How does a small protein hold on to a surface that is partly bare backbone, partly greasy and partly charged? That is the problem posed by this site on phosphopantetheine adenylyltransferase from an unclassified Candidatus Epulonipiscium. An exposed strand edge offers hydrogen bonds, with hydrophobic side chains and polar groups lying on either side.

The target sequence, possibly one domain of the protein, is: MKIAIYPGSFDPITIGHIDIIKRASKKVDKLIVALLYNTEKSKGFFSISQRLSMLNLATNELDNVIVTSSNGLLVDLMKTVGTNIIIKGVRNIKDFEYEKDMALINNNLDTNIETFFLFASPKYSFISSTFVRELLYFNKDIDNYVPSEIVSFIKKAR

The starting design, an 89-residue minibinder, is: EKKFRLKLKFPGHDTYVPMNASSSPNLKDSKENLIIAFLIFASPTGNEDVVKAIKEAVKKYDGKVSSLEELEKFADEVIEKAEKFAEKQ

Predicted starting complex, target first:
Amino acid sequence: MKIAIYPGSFDPITIGHIDIIKRASKKVDKLIVALLYNTEKSKGFFSISQRLSMLNLATNELDNVIVTSSNGLLVDLMKTVGTNIIIKGVRNIKDFEYEKDMALINNNLDTNIETFFLFASPKYSFISSTFVRELLYFNKDIDNYVPSEIVSFIKKAR
Amino acid sequence: EKKFRLKLKFPGHDTYVPMNASSSPNLKDSKENLIIAFLIFASPTGNEDVVKAIKEAVKKYDGKVSSLEELEKFADEVIEKAEKFAEKQ
């Protein structure tokens, strides 16, 4: 059984993220979407519980996608589950440089770990959680930048 | 169709699991998703004995779950066994 993991902070999940999730889920038997956090640095725009709820709402129709929060090391989670496959999305060269460094760190921790990069679809390349949070800060509409399933959740959380 | 999302409240690893209590093959996929969720639960301990106990508990119910109610009961029983194992650490 081929299992892959898609780690991230998802604060919040965007339409760029769900695009990557849907594409990755078609290439493996099971996909784990892992909300990574540190209990000392768990502060964000949305709480961990809110982010996890939004991930669940956004992936509700994907029968092979498991959504989890995790406060431990990614490599330990991967070892216990029995996967060596990390999925990451890349929107631009800056993302690639950062994600390449993270991939090298993870491979140094466990040489069996491979990171597979999926390029963002061109229409989503400018969309990030940071962009969505900026819109929310200025009370701008976010409907076109997040999965439709979480729009009302975000409006109620304000 | 009997799709739902099971929320498992594992300390540090709250997890949503897609479930479908329809007849096979969807029942097989639901069991696989539960196994993965329980392995996620075992991750904080790193204890191979906990992982083994979870896998053995899941095998005990393999092929005996035929409805949504039985699948939910099965999940509850496996969670209870996993919690008892964690308490004995």
């Amino acid at each position: 059984m081929k299992i892959a993991i898609y780690p991230g902070s998802f604060d919040p999940i965007t339409i760029g993220h769900i695009d990557i999730i849907k594409r990755a889920s078609k290439k493996v038997d099971k996909l784990i979407v892992a909300l990574l956090y540190n209990t000392e640095k768990s502060k964000g725009f949305f709480s961990i519980s809110q982010r996890l709820s939004m991930l669940n709402l956004a992936t509700n129709e994907l029968d092979n996608v498991i959504v989890t929060s995790s406060n431990g090391l990614l490599v330990d989670l991967m070892k216990t589950v029995g996967t060596n496959i990390i999925i990451k999305g890349v929107r631009n060269i800056k993302d690639f440089e950062y994600e390449k460094d993270m991939a090298l760190i993870n491979n140094n921790l466990d040489t069996n770990i491979e990171t597979f990069f999926l390029f963002a679809s061109p229409k989503y390349s400018f969309i990030s959680s940071t962009f969505v949070r900026e819109l929310l800060y200025f009370n701008k509409d976010i409907d076109n930048y997040v999965p439709s399933e979480i729009v009302s959740f975000i409006k109620k959380a304000r | 169709e009997k799709k739902f999302r099971l929320k498992l409240k594992f300390p540090g690893h709250d997890t949503y699991v897609p479930m479908n209590a329809s007849s096979s093959p969807n029942l097989k996929d639901s069991k696989e998703n539960l196994i993965i969720a329980f392995l996620i639960f075992a991750s904080p301990t790193g204890n191979e004995d906990v992982v083994k106990a979870i896998k053995e508990a899941v095998k005990k119910y393999d092929g005996k779950v035929s409805s949504l109610e039985e699948l939910e009961k099965f999940a509850d029983e496996v969670i209870e066994k996993a919690e008892k194992f964690a308490e004995k650490q």

All structures and effects on binding described here are computed, and none is measured in a laboratory.

The binder lays its second strand along the target's V67 to S69. Its first strand reaches the target's N56 to D63, and its first helix covers the target's K30, I32, I66, L77 and V81. Each design is made from and compared with the baseline, the best design so far.

## Two smaller side chains in the helix

What happens with E32A/A42G? The design ranks far worse. The binder's E32 forms a salt bridge with the target's K30 and rests against its M1, and alanine keeps neither contact. The binder's A42 only grazes the target's T80, but glycine there may loosen the helix. Either replacement could be responsible.

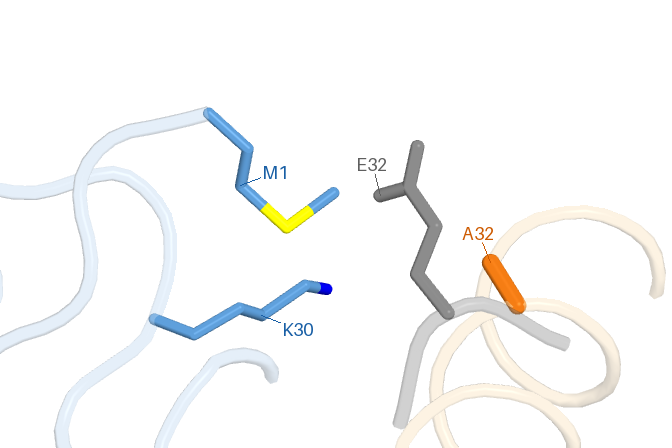
E32A is shown near the target's M1 and K30, with the old side chain gray, the new one orange and target residues blue. These views use one predicted model apiece and draw its polar contacts as dashes; the text counts only contacts that most of the models share.

## An aromatic ring on the pairing strand

Can the strand take T15Y? Predicted binding is far weaker. The binder's T15 both touches and hydrogen-bonds to the target's T68, whereas with tyrosine the complex cannot be placed reliably. The ring may be too large for a spot that suits a short, strand-favoring side chain.

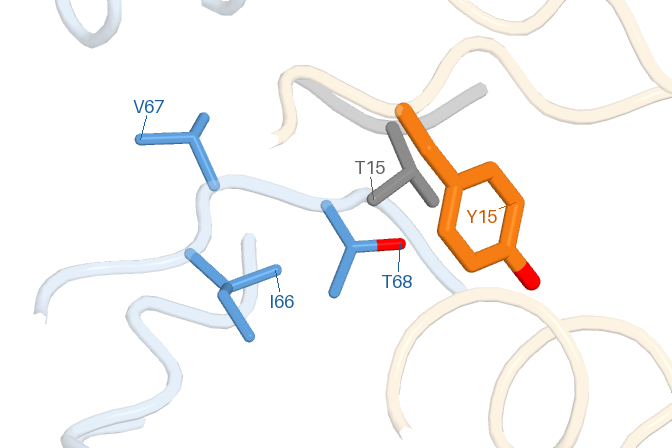
T15Y is shown beside the target's I66, V67 and T68.

## Valine in the strand, asparagine in the helix

How does H13V/S43N fare? It ranks far worse. The binder's H13 hydrogen-bonds to the backbone of the target's S69 and lies against S70, while valine, with no polar side-chain group, only brushes T68 and S69. Binder position 43 keeps the target's L77 but loses T80. Both places give something up, so we cannot divide the cost.

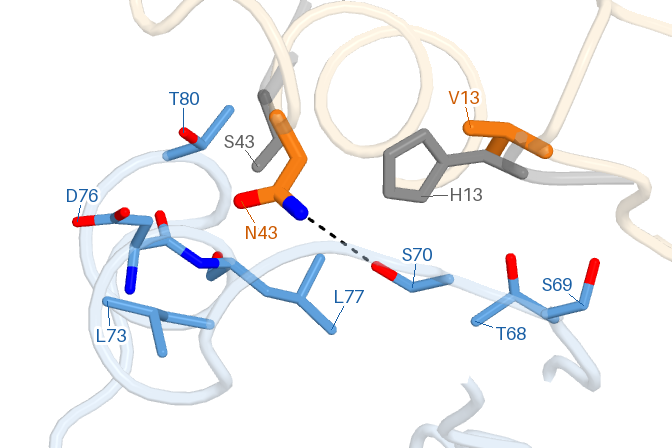
H13V and S43N are shown with the target's T68, S69, S70, L77 and T80.

## Glutamine for arginine

What does R5Q do? It is predicted to bind more weakly. From the binder's first strand, R5 hydrogen-bonds to the target's N56 and T59 and to the backbone of T59 and L62. Glutamine still touches N56 but bonds to N60 instead. Shorter and with fewer donors, it apparently cannot span the same network.

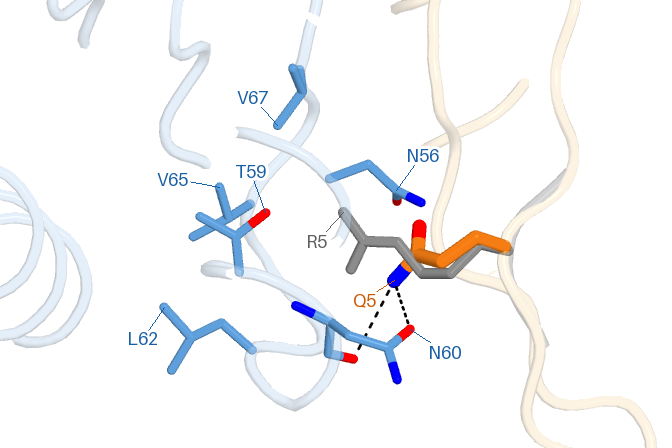
R5Q is shown among the target's N56, T59, N60 and L62.

## Proline in the strand, histidine in the helix

And D14P/S43H? This design ranks far worse, with no dependable placement on the target. The binder's D14 uses its backbone to hydrogen-bond with the target's T68 and S69. Proline lacks an amide hydrogen and could disrupt that pairing, though histidine might also crowd the target's L77 and T80.

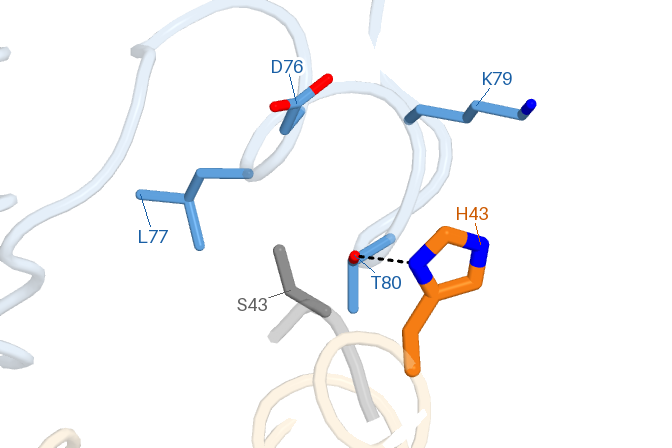
S43H is shown near the target's D76, L77, K79 and T80.

## A pair of hydrophobic replacements

Where does T15L/S43F land? It ranks worse than the baseline. The binder's L15 touches the target's T68 but cannot hydrogen-bond to it through the side chain. F43 extends the binder's reach to the target's G72, L73 and D76, while the binder's I40 trades the target's I32 and T68 for V81. Wider contact in one place does not guarantee a better whole.

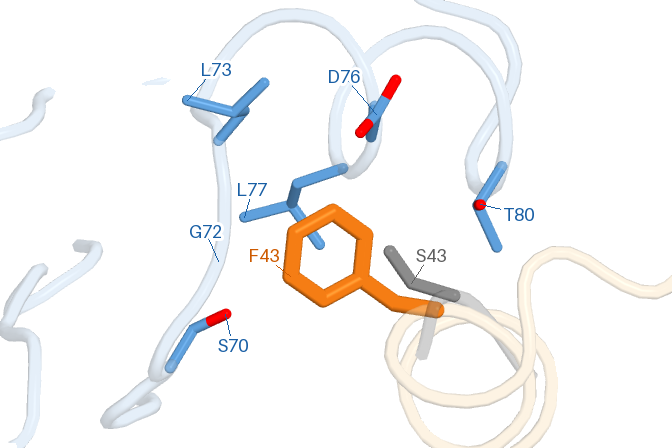
S43F is shown with the target's G72, L73, D76, L77 and T80.

## Valine for leucine

Does a change as modest as L39V matter? Yes, predicted binding weakens. The binder's L39 rests on the target's V81, and valine touches both V81 and T80, although the binder's N33 stops leaning on the target's K30. These contacts hardly explain the result. Valine's poorer fit to helical geometry may contribute.

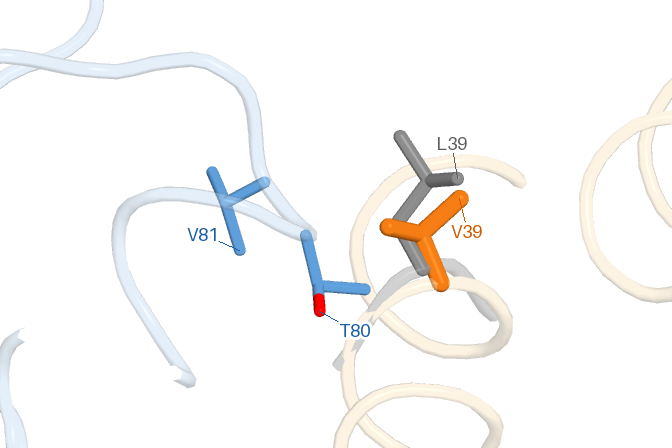
L39V is shown next to the target's T80 and V81.

## Asparagine for arginine

What about R5N? The design ranks worse. Asparagine touches the target's N56 and makes none of arginine's hydrogen bonds. Taken with glutamine, this suggests that binder position 5 needs more than polarity, probably length and multiple donors too.

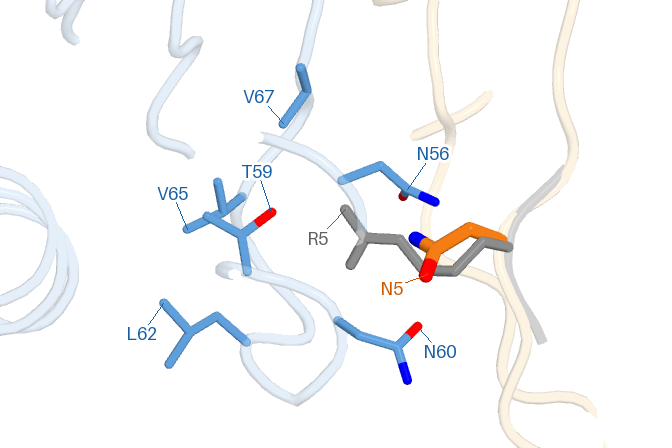
R5N is shown with the target's N56, T59, N60 and L62.

## An acid for a ring

How does the site take Y16E? The design is predicted to bind far more weakly. The binder's Y16 lies across the target's L52 and N56. Glutamate keeps the backbone pairing with the target's V67 and adds a hydrogen bond to N56, but leaves L52. The new bond seems a poor substitute for covering a hydrophobic side chain.

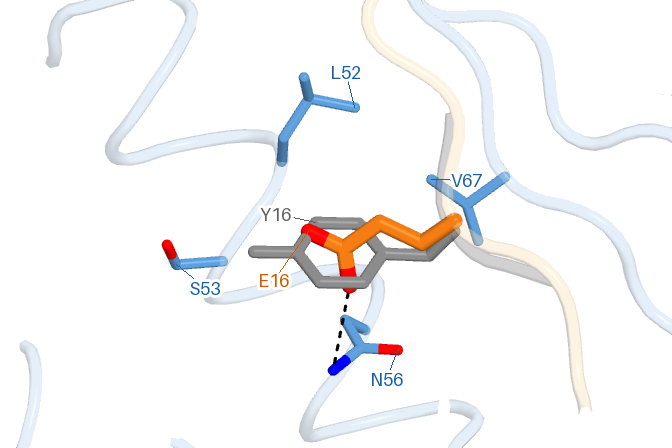
Y16E is shown with the target's L52, S53, N56 and V67.

## Histidine for proline

What follows from P18H? A far worse ranking. The binder's P18 nestles against the target's D63, V65 and I66. Histidine instead meets the target's N56 and pairs with V67, the former role of the binder's Y16, which now bonds to the target's T68. The binder's R5 also loses its bonds to the target backbone. The strand appears to have slipped, suggesting that proline helps set its register.

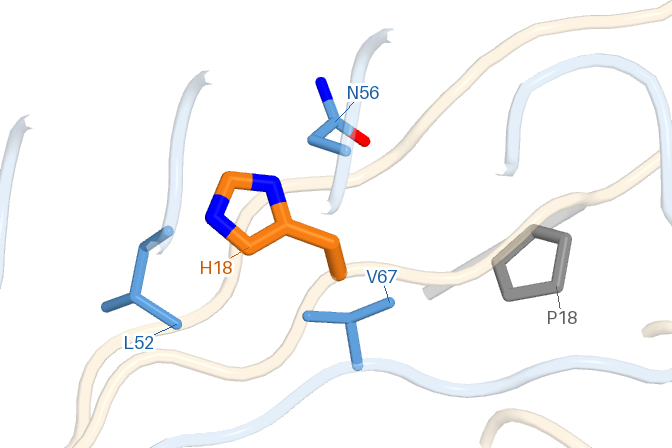
P18H is shown near the target's L52, N56 and V67, with the old binder overlaid on the new pose.

## A longer acid in the helix

What does D29E change? The ranking stays about the same. The binder's D29 forms a salt bridge with the target's K30, which glutamate only skims, and the binder's H13 loses its bond to the target's S69 backbone. Neither interaction looks essential, perhaps because the binder's E32 also serves K30.

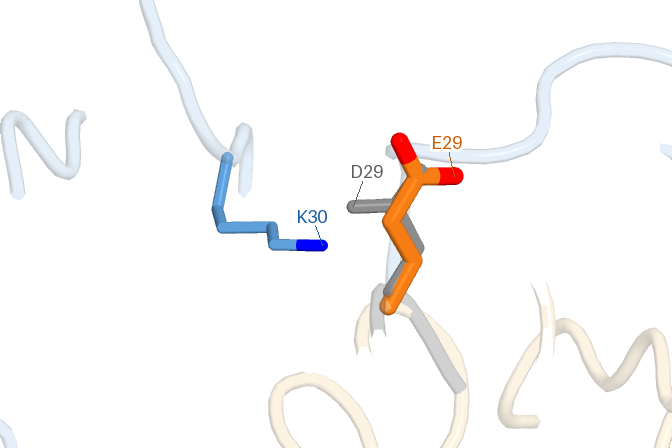
D29E is shown beside the target's K30.

## A charge reversal

Will E83K make a difference? Predicted binding is essentially unchanged. Neither side chain at this position in the binder's third helix keeps contact with the target. Small shifts occur elsewhere, such as the binder's H13 switching its hydrogen bond from the target's S69 to S70. The original glutamate stays.

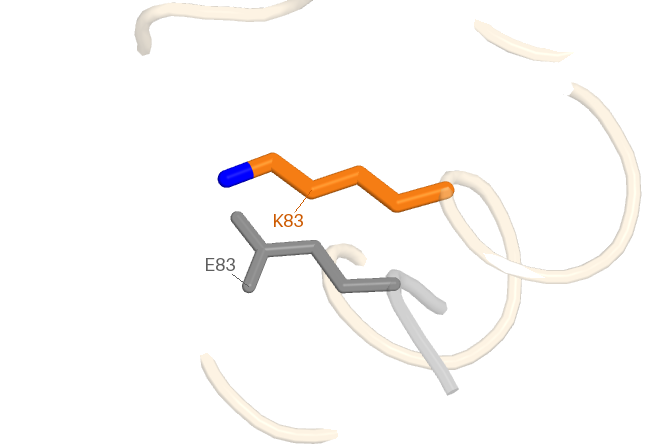
E83K is shown with no target residue near enough to draw.

## Serine for aspartate

And if we make D29S? The design is predicted to bind more tightly and becomes the baseline. In place of the salt bridge, serine hydrogen-bonds to the target's K30 through both side chain and backbone. The binder's K3 gains a salt bridge with the target's E61 and its N20 a hydrogen bond to D63, while its H13 lets go of the S69 backbone. A small neutral residue may seat this region better than either acid.

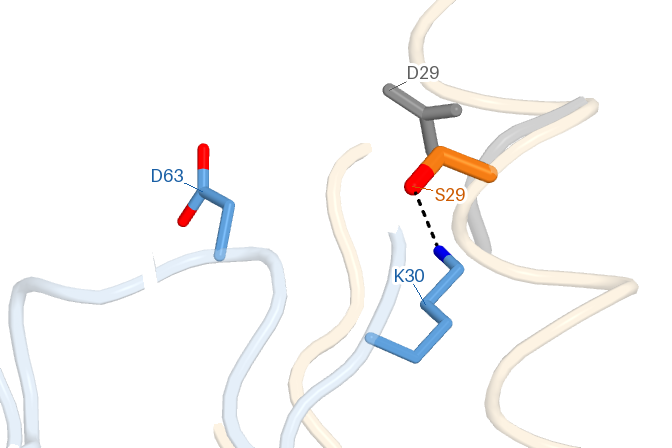
D29S is shown with the target's K30 and D63.

## Methionine for valine

What does V17M do to this baseline? It ranks far worse. The binder's V17 has no lasting target contact, and methionine only grazes the target's I66. Yet hydrogen bonds vanish from the binder's R5, G12 and N20 to the target's L62, Y37 and D63, respectively. The effect looks indirect, with valine perhaps supporting the shape of the binder's strand.

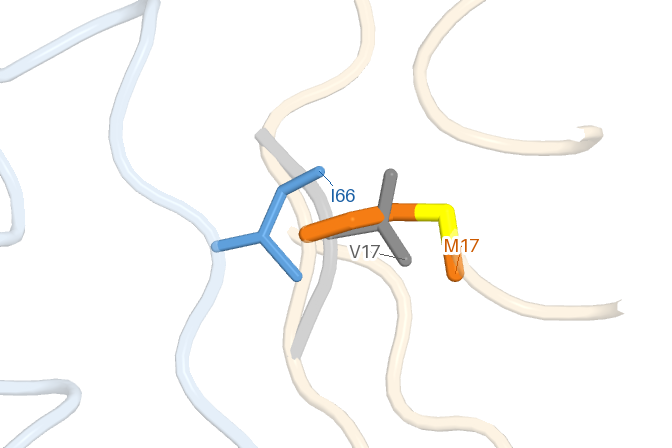
V17M is shown near the target's I66.

## Aspartate and leucine in the helix

How does N33D/S43L turn out? Predicted binding is far weaker, and the binder's position becomes uncertain. The binder's N33 hydrogen-bonds to the target's K30 and D63 backbone and touches I66. Aspartate would lose the amide donor and bring negative charge near D63. Leucine adds bulk beside the target's L77 and T80, however, so the cause remains open.

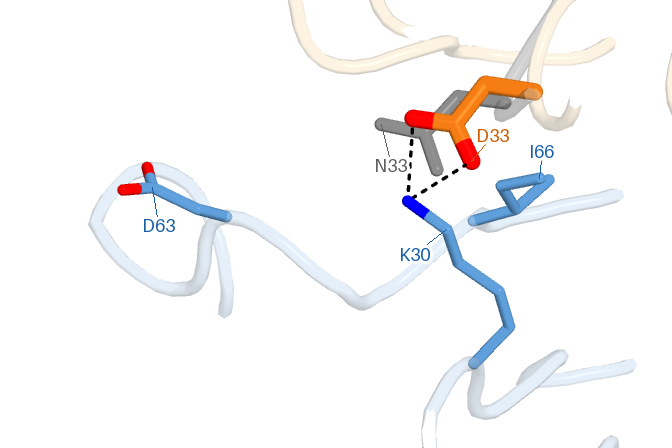
N33D is shown with the target's K30, D63 and I66.

## Serine in the strand, proline in the helix

What comes of D14S/I40P? It ranks better and becomes the baseline. The binder's S14 preserves the backbone bonds to the target's T68 and S69. P40 gives up isoleucine's contacts with the target's I32, T68 and L77 and touches T80. The binder's S43 gains a hydrogen bond to T80 and its Y16 settles against the target's V67, while its R5 loses its bonds to the target backbone. Proline usually strains a helix, and these contacts do not tell us which replacement brings the gain.

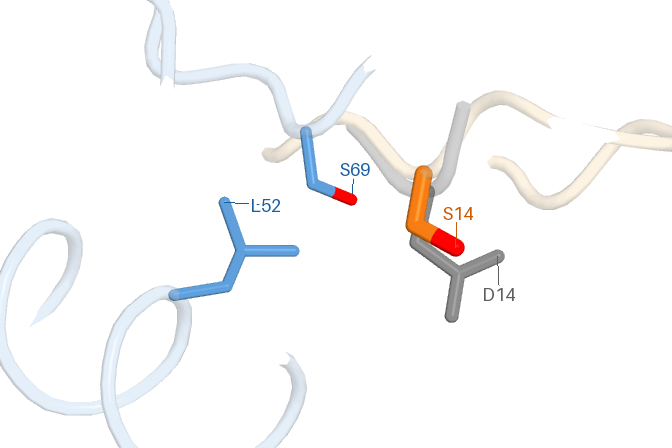
D14S is shown with the target's L52 and S69.

## What this target wants

The best design overall carries D29S/D14S/I40P and ranks better than the start, with a confidently predicted interface: EKKFRLKLKFPGHSTYVPMNASSSPNLKSSKENLIIAFLPFASPTGNEDVVKAIKEAVKKYDGKVSSLEELEKFADEVIEKAEKFAEKQ

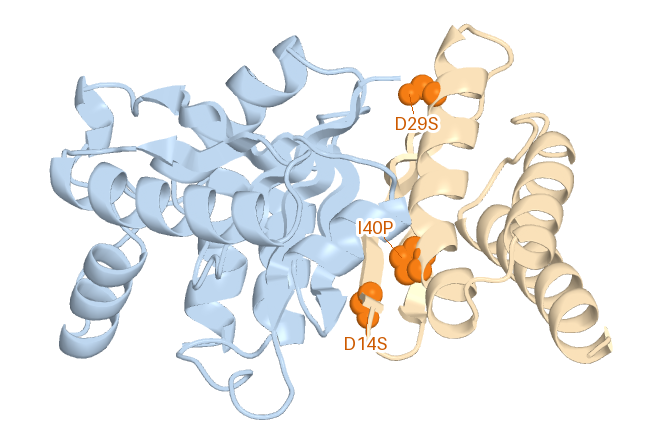
The whole final complex is shown with the target pale blue, the binder pale orange and the side chains that differ from the start as orange spheres.

The predictions favor a binder strand paired in register with the target's V67 to S69. Along that strand, they favor a small hydrogen-bonding threonine at 15, a tyrosine at 16 covering the target's L52, valine at 17 and proline at 18. Beside it, a long arginine at binder position 5 reaches the target's N56 and T59.

In the binder's helix, the predictions favor serine at 29 and leucine at 39. The best design also keeps E32 and N33 around the target's K30, I36 on the hydrophobic patch and S43 against T80, along with H13 in the strand. The case for these is less direct, since none is replaced alone, and S14 and P40 are supported only as a pair.

The predictions argue against shorter amides at binder position 5, a bulky ring at 15, an acid at 16, and replacements that disturb the strand's alignment. They also caution against chasing extra contact at the expense of the existing fit.